# Nanobody changes at the surface of a DUF4176 protein

## The starting complex

The starting design is a nanobody that meets a DUF4176 domain-containing protein from Collinsella intestinalis with all three of its binding loops, CDR1, CDR2 and CDR3. All structures and effects on binding are computed estimates, and none has been tested experimentally.

Target sequence: MNGHNEWLPIGSVVLMDGGSRAVTITGCMLREESGQLWDYVGVPHPQGWSGPGSLMVFNRGDIARVVALGYMDPDGDRFLAELDAHDEEWRQHRADAAAAHGSVDTDRGADV

Starting design: EVQLVESGGGLVQAGGSLRLSCVASGITLGRGGVAWYRQPPGNERDWVATIAFSVTEYADSVKGRFTVSRDNAKNTLYLQMNSLEPEDTATYYCWDFFYDIWGQGTLVTVSS

Predicted complex (target, then binder):
Amino acid sequence: MNGHNEWLPIGSVVLMDGGSRAVTITGCMLREESGQLWDYVGVPHPQGWSGPGSLMVFNRGDIARVVALGYMDPDGDRFLAELDAHDEEWRQHRADAAAAHGSVDTDRGADV
Amino acid sequence: EVQLVESGGGLVQAGGSLRLSCVASGITLGRGGVAWYRQPPGNERDWVATIAFSVTEYADSVKGRFTVSRDNAKNTLYLQMNSLEPEDTATYYCWDFFYDIWGQGTLVTVSS
Repeated sequence: MNGHNEWLPIGSVVLMDGGSRAVTITGCMLREESGQLWDYVGVPHPQGWSGPGSLMVFNRGDIARVVALGYMDPDGDRFLAELDAHDEEWRQHRADAAAAHGSVDTDRGADV
Repeated sequence: EVQLVESGGGLVQAGGSLRLSCVASGITLGRGGVAWYRQPPGNERDWVATIAFSVTEYADSVKGRFTVSRDNAKNTLYLQMNSLEPEDTATYYCWDFFYDIWGQGTLVTVSS
């Protein structure tokens, strides 16, 4: 159950590489005010959102383990298919934004 | 190796200024809230300031005198401390919410 390269449904709970806290995914394809792009935004498990300081942004490459999948139904399946359909363009935009901001693009999935 | 390292502490006279730095290595700052705390001698660790994305917040005791900022290119959190008072004497720590890690601290001594 590795979330690397595959889009996870909203509501999934993951553990971060290098971190100790579980995170519930609450959104995807986020653009922050700096212009940097992130695959996901989430909140800490179990307390959830408690203000801007509790939001966490990360990419699929940051995920060490998927603890639980979010709710999956036909609407959710169609949404994930839409993300997949645009993923190559998204990853290029994300990489371009990271380079412009001196950030590290953490998605290390091979495309070969 | 994952760590946060504070610097810029020292001895300063009341009314003076210091700028503290917190450099992250092995991780990227700013994927969530990052904060300054301080521990006065013989007391508990107190919250000082937080920066989360575009939002900054300050403890009432430092508002208007301290400014928190972040430089993504240098992976560094700053605390500009002006109009220092003897009550500001403490060991200052940085904390990253995303990774839930603390630095080792830098001592600030404000003499009257």

Residues are numbered sequentially along each chain, without an antibody numbering scheme. In CDR1, Arg31 packs against target Trp38, forms a salt bridge with target Asp62 and makes a backbone hydrogen bond with target Val57. In CDR2, Phe53 rests on target Leu55 and Val57, Ser54 hydrogen-bonds to target Glu33, and Val55 touches target Pro52.

In CDR3, Phe97 lies against target Arg21, Pro44, Ser54 and Met56, while Phe98 covers target Met16, Met56 and Phe58. The binder's Tyr99 sits on target Gly18, and its Asp100 pairs with target Arg21.

Each mutant is built on the running best, initially this design, and compared with it. Changes always refer to binder residues.

## CDR1 and the flanking loops

Binding to the target after Arg31Phe is predicted to be reduced. The mutant has no reliable docked position. A phenyl ring could in principle pack on target Trp38, but it cannot replace the salt bridge to target Asp62, which may explain the loss.

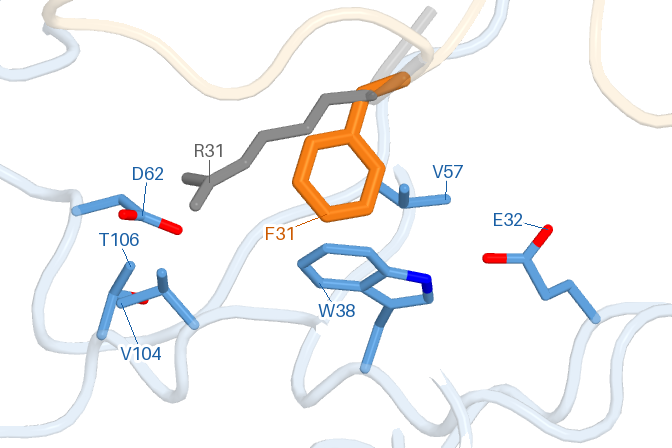
Arg31Phe overlaid on the earlier pose near target Trp38, Val57 and Asp62, with the old side chain gray, the new one orange and target residues blue. Each close-up shows one of several predicted models, with close polar atoms joined by dashes; the text goes by what most predictions agree on, which may be fewer bonds.

Judged against the running best, the combination of Gly33Ala, Val34Leu and Phe97Leu confers essentially no change in predicted binding. Ala33 packs on target Gly53, which the glycine only grazed, and binder position 34 makes no lasting contact as either residue. Leu97 keeps the backbone hydrogen bond to target Arg21 and the packing on target Ser54 and Met56, but gives up packing on Arg21 and Pro44. The aromatic ring seems dispensable in this combination, which is not carried forward.

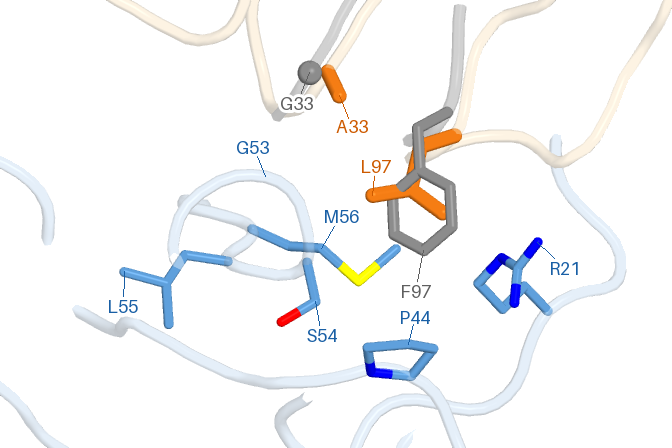
Phe97Leu and Gly33Ala beside target Arg21, Pro44, Gly53 and Met56.

Versus the running best, Ser54Lys is predicted to bind worse. The binder's serine hydrogen-bonds to target Glu33, whereas the lysine mutant cannot be placed with confidence. A positive charge might seem suited to a glutamate, but the site appears to prefer a short hydroxyl side chain.

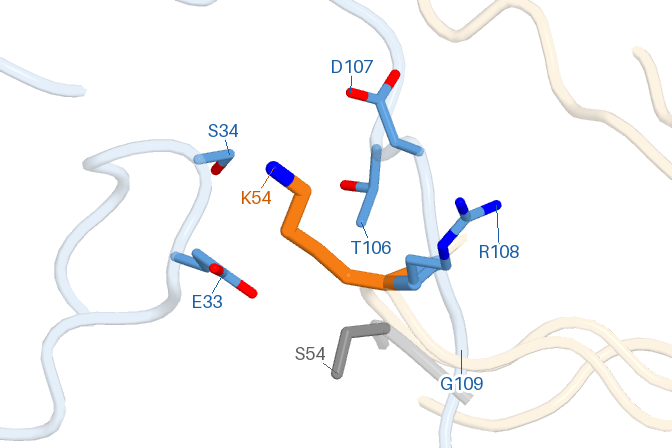
Ser54Lys near target Glu33 and Ser34.

The modelled grip of the Ala52Phe mutant on the target loosens. The alanine only brushes target Pro52 and Gly53, and with phenylalanine the binding geometry becomes uncertain. The ring may be hard to accommodate among the CDR2 residues that currently surround it.

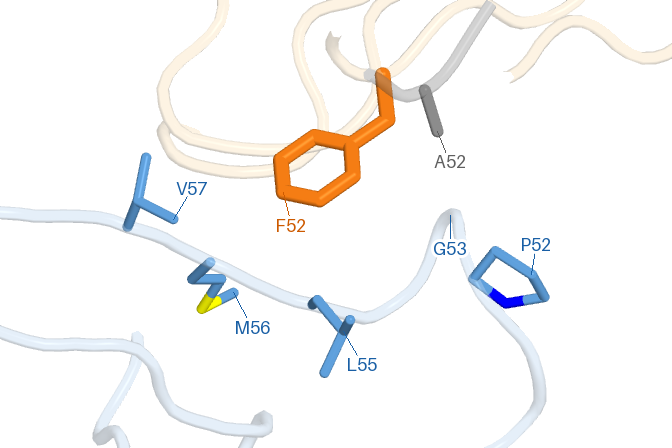
Ala52Phe next to target Pro52, Gly53, Leu55 and Val57.

With Arg31Tyr and Gly32His, the binder is expected to bind less avidly. No dependable complex emerges. The pair removes the charge that meets target Asp62 and adds a ring where glycine skims target Leu55. Either could be responsible, although the result agrees with the earlier aromatic replacement of binder Arg31.

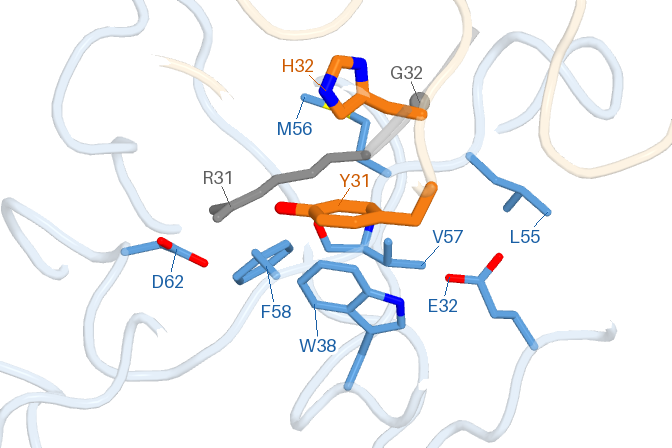
Arg31Tyr and Gly32His overlaid on the earlier pose near target Trp38, Leu55 and Asp62.

If Gly33Asp is introduced into the binder, predicted binding weakens. The glycine lies just within reach of target Gly53 and Leu55, and the mutant has no well-defined placement. A carboxylate this close to the target's backbone probably lacks both room and a charged partner.

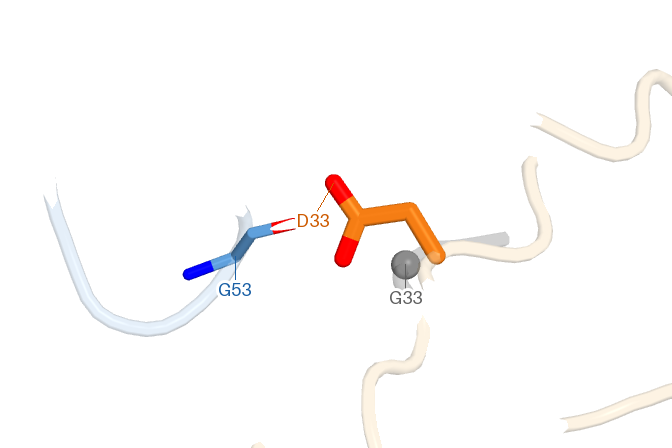
Gly33Asp beside target Gly53.

Binding after Gly33Met is also predicted to be reduced, again without a trustworthy pose. Methionine is uncharged and flexible, so size is the likelier shared problem. Binder position 33 accepts alanine in the earlier triple mutant, but apparently little more.

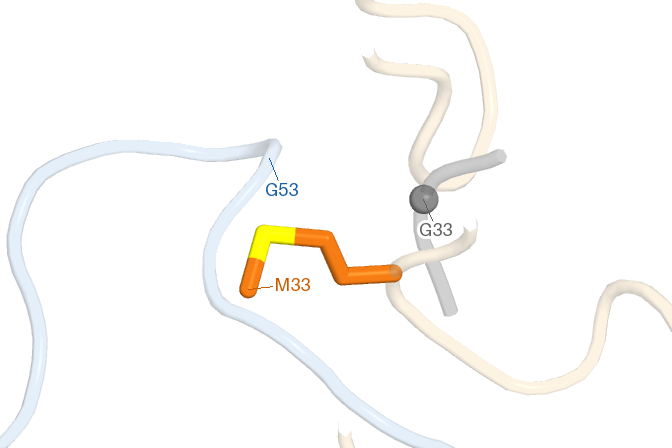
Gly33Met beside target Gly53.

Judged against the running best, Tyr99Lys confers diminished predicted binding. This CDR3 change replaces a ring lying on target Gly18 with a flexible, charged chain, and the docking becomes unreliable. A flat side chain may better suit the exposed backbone of a glycine.

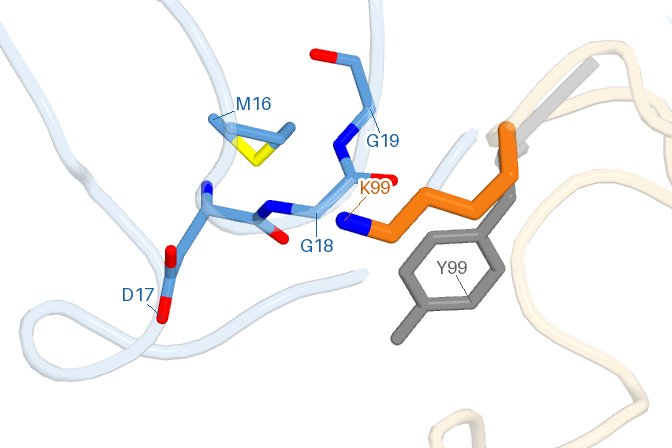
Tyr99Lys overlaid on the earlier pose near target Met16, Asp17, Gly18 and Gly19.

Versus the running best, Gly32Ser is predicted to bind far better. Where glycine made only glancing contact with target Leu55, serine hydrogen-bonds to the backbone of target Gly53 and Leu55 and packs on target Met56. The binder's neighbouring Gly33 also gains a backbone hydrogen bond with target Gly53. A small hydroxyl side chain seems able to satisfy the exposed backbone without crowding it. This mutant becomes the running best.

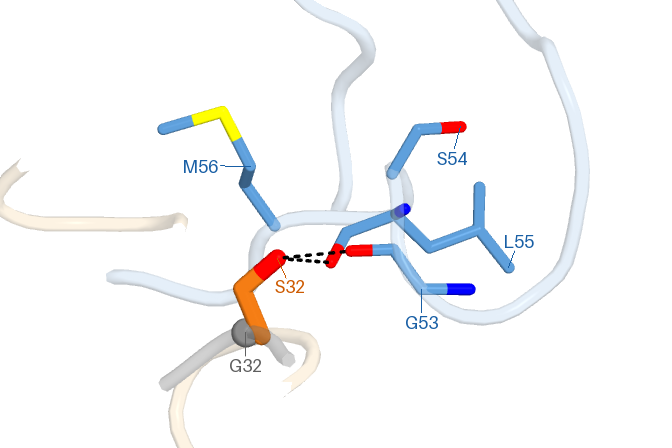
Gly32Ser against target Gly53, Ser54, Leu55 and Met56.

## Contacts around target Pro52, Glu33 and Gly18

The modelled grip of the Ala52Phe and Val55Trp double mutant loosens sharply. In the running best, both original side chains pack on target Pro52. With the larger pair, no convincing arrangement is found. Adding these rings beside the binder's existing Phe53 may overfill this part of the interface.

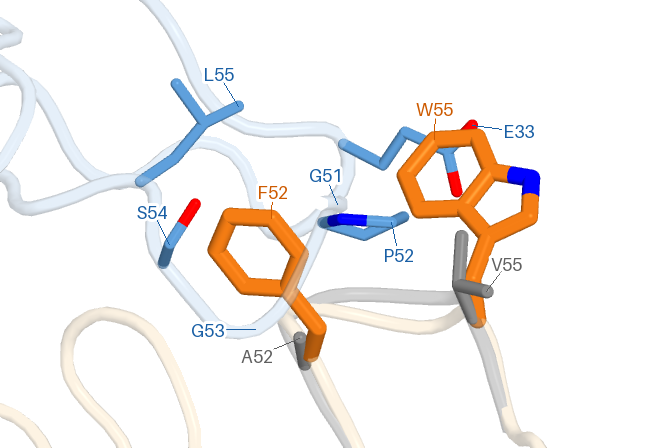
Val55Trp and Ala52Phe overlaid on the earlier pose near target Glu33, Pro52 and Gly53.

With Ser54Ile, the binder is expected to bind far less avidly, and its position on the target is unresolved. Isoleucine has no side-chain donor for the hydrogen bond to target Glu33. Together with the lysine result, this suggests that binder position 54 needs to be both small and polar.

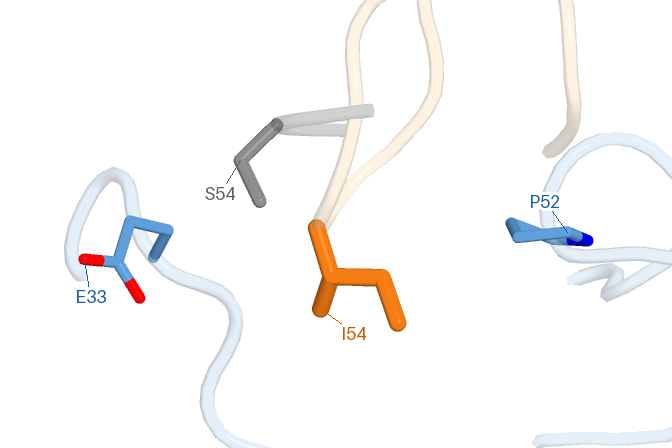
Ser54Ile near target Glu33 and Pro52.

If Ser32Leu and Tyr99Ala are introduced, predicted binding weakens greatly. The model does not settle on a complex. Leucine removes the hydroxyl that faces the backbone of target Gly53 and Leu55, while alanine removes a ring that now only grazes target Gly18 and Ser20. The loss of the serine is a plausible cause, but the effects are not separated.

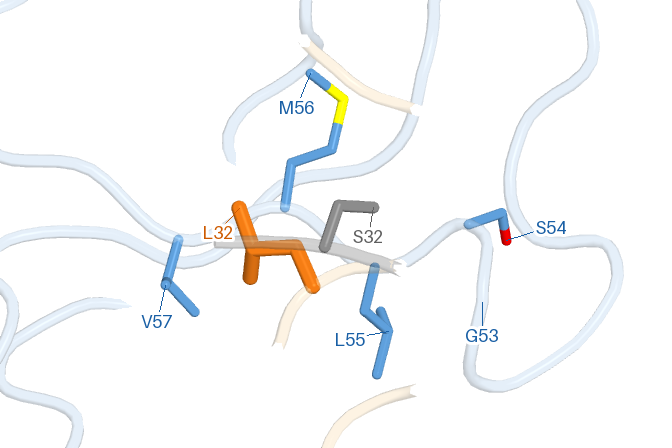
Ser32Leu overlaid on the earlier pose near target Gly53, Leu55 and Met56.

Binding after Tyr99Lys, now made alongside binder Ser32, is predicted to be much reduced. The lysine replaces the tyrosine's light contacts with hydrogen bonds to the backbone of target Asp17 and Gly18, but binder Phe98 loses its packing on target Phe58. The new polar contacts may come at the cost of a well-seated hydrophobic neighbour.

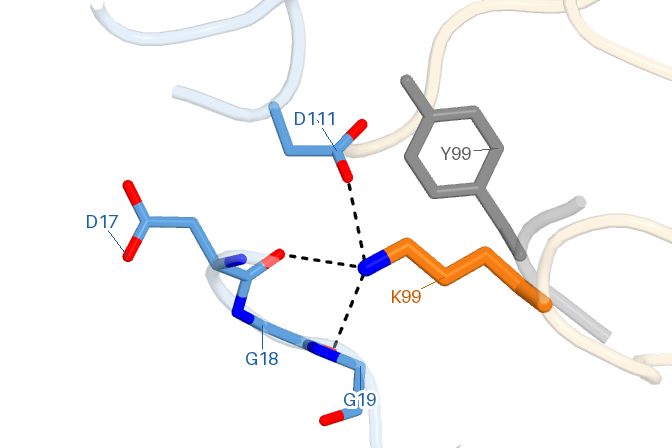
Tyr99Lys beside target Asp17, Gly18 and Gly19.

Judged against the running best, Ser32Thr with Phe97Glu confers greatly diminished predicted binding and leaves the pose in doubt. Threonine keeps a hydroxyl but adds a methyl group close to the target's backbone. Glutamate puts a charge where the ring packed on target Pro44 and Met56, albeit near target Arg21. Either change could account for the result.

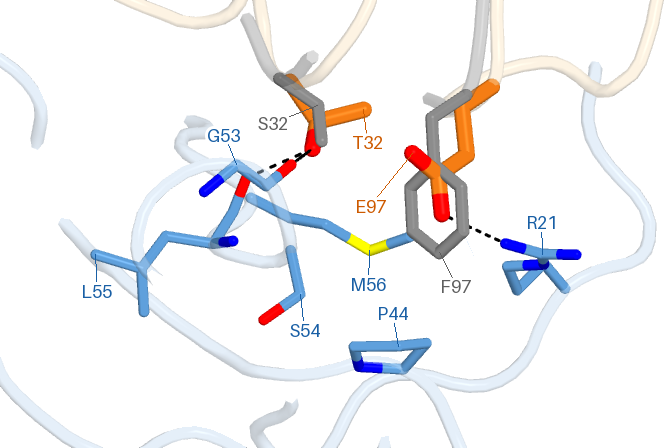
Phe97Glu and Ser32Thr near target Arg21, Pro44, Gly53, Leu55 and Met56.

## CDR2 between target Glu32 and Leu55

Versus the running best, the combination of Ala52Phe, Phe53Asp and Val55Trp is predicted to bind better. Binder position 52 shifts its contact from target Pro52 to target Leu55 and Val57, the surface that Phe53 previously covered. Asp53 hydrogen-bonds to the side chain of target Ser34 and the backbone of target Glu33 and Ser34. It also packs on target Glu32 and Glu33, despite the like charge of nearby Glu32. Trp55 spreads across target Pro52 and Gly53, and binder Ser54 gains packing on target Glu33.

This mutant differs from the earlier Ala52Phe and Val55Trp pair only by Phe53Asp, so that change reverses the outcome in this setting. Removing the old ring probably frees room for the new one, while aspartate adds polar contacts of its own. All three changes enter the running best.

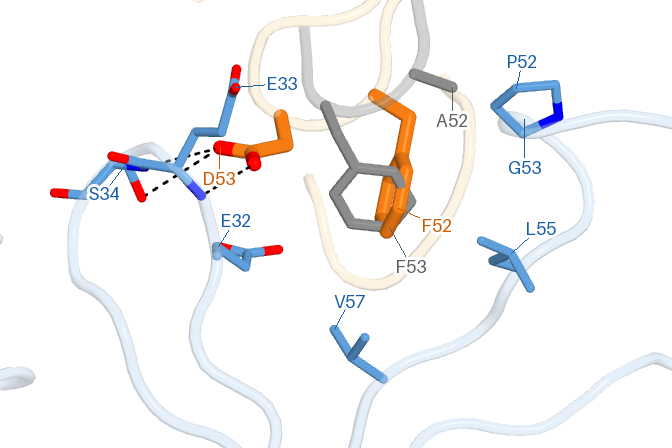
Phe53Asp and Ala52Phe among target Glu32, Glu33, Ser34, Leu55 and Val57.

The modelled grip of the Trp55Leu mutant loosens. Leucine still packs on target Pro52 but no longer reaches target Gly53. The broad indole ring appears to cover this stretch better than a smaller aliphatic group, and the tryptophan stays.

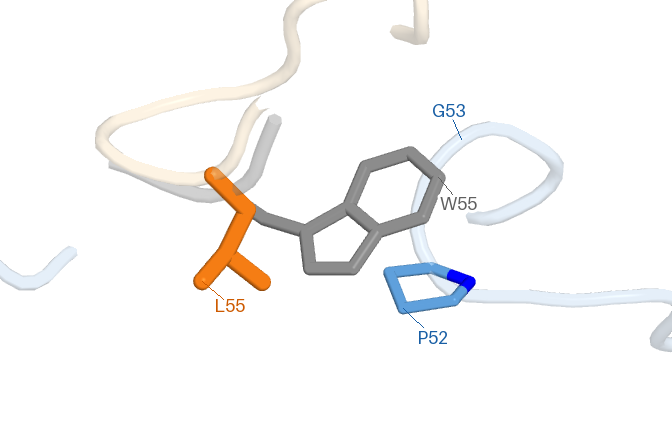
Trp55Leu against target Pro52 and Gly53.

## CDR3 beside target Arg21

With Phe97Asn and Asp100Glu, the binder is expected to bind more avidly. Asn97 gives up the ring's packing, keeps the backbone hydrogen bond to target Arg21 and adds a hydrogen bond to the backbone of target Gly53. The longer Glu100 preserves the salt bridge with target Arg21 and also packs against it, while binder Tyr99 loses contact with target Gly18. The new contacts plausibly outweigh the lost ones, though neither change can be credited alone. Both are kept.

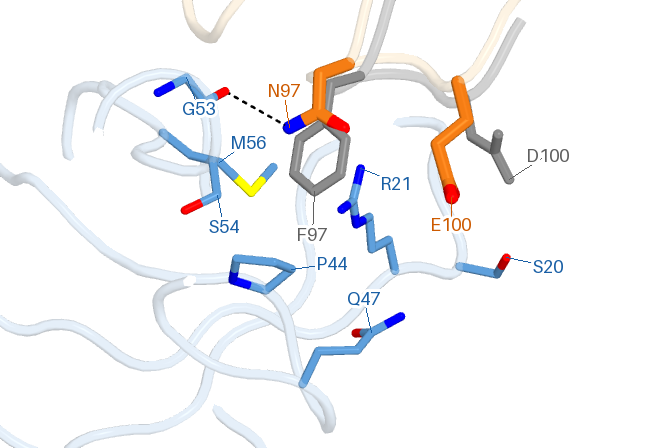
Phe97Asn and Asp100Glu near target Arg21, Pro44, Gly53 and Met56.

## The resulting interface

The best design overall carries Gly32Ser, Ala52Phe, Phe53Asp, Val55Trp, Phe97Asn and Asp100Glu. It is predicted to bind far better than the starting design, and its interface is modelled with confidence.

Final design: EVQLVESGGGLVQAGGSLRLSCVASGITLGRSGVAWYRQPPGNERDWVATIFDSWTEYADSVKGRFTVSRDNAKNTLYLQMNSLEPEDTATYYCWDNFYEIWGQGTLVTVSS

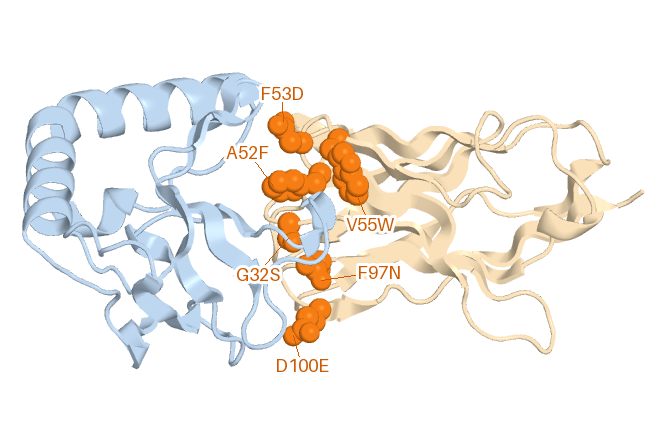
The whole final complex, with the target pale blue, the binder pale orange and the side chains that differ from the start as orange spheres.

The predictions favor small polar groups facing the target's exposed backbone. The clearest case is binder Ser32, which bonds to target Gly53 and Leu55, with Gly33 beside it leaving room for close approach. Binder Asn97 also reaches target Gly53, while binder Asp53 and Ser54 engage target Glu33 and Ser34.

Around these contacts, the models favor aromatic residues on hydrophobic surfaces: binder Phe52 on target Leu55, Trp55 on target Pro52 and Gly53, and the unchanged Phe98 on target Met16, Met56 and Phe58. Charge pairs complete the interface, with binder Arg31 opposite target Asp62 and an acidic residue at binder position 100 opposite target Arg21.

On the binder, the predictions argue against an aromatic residue at 31, side chains larger than alanine at 33, lysine or isoleucine at 54, and lysine at 99. Residues larger than serine at 32 are suspect, although they appear only alongside other changes. Phenylalanine at 52 is favored only in the CDR2 combination where aspartate replaces the neighbouring ring at 53.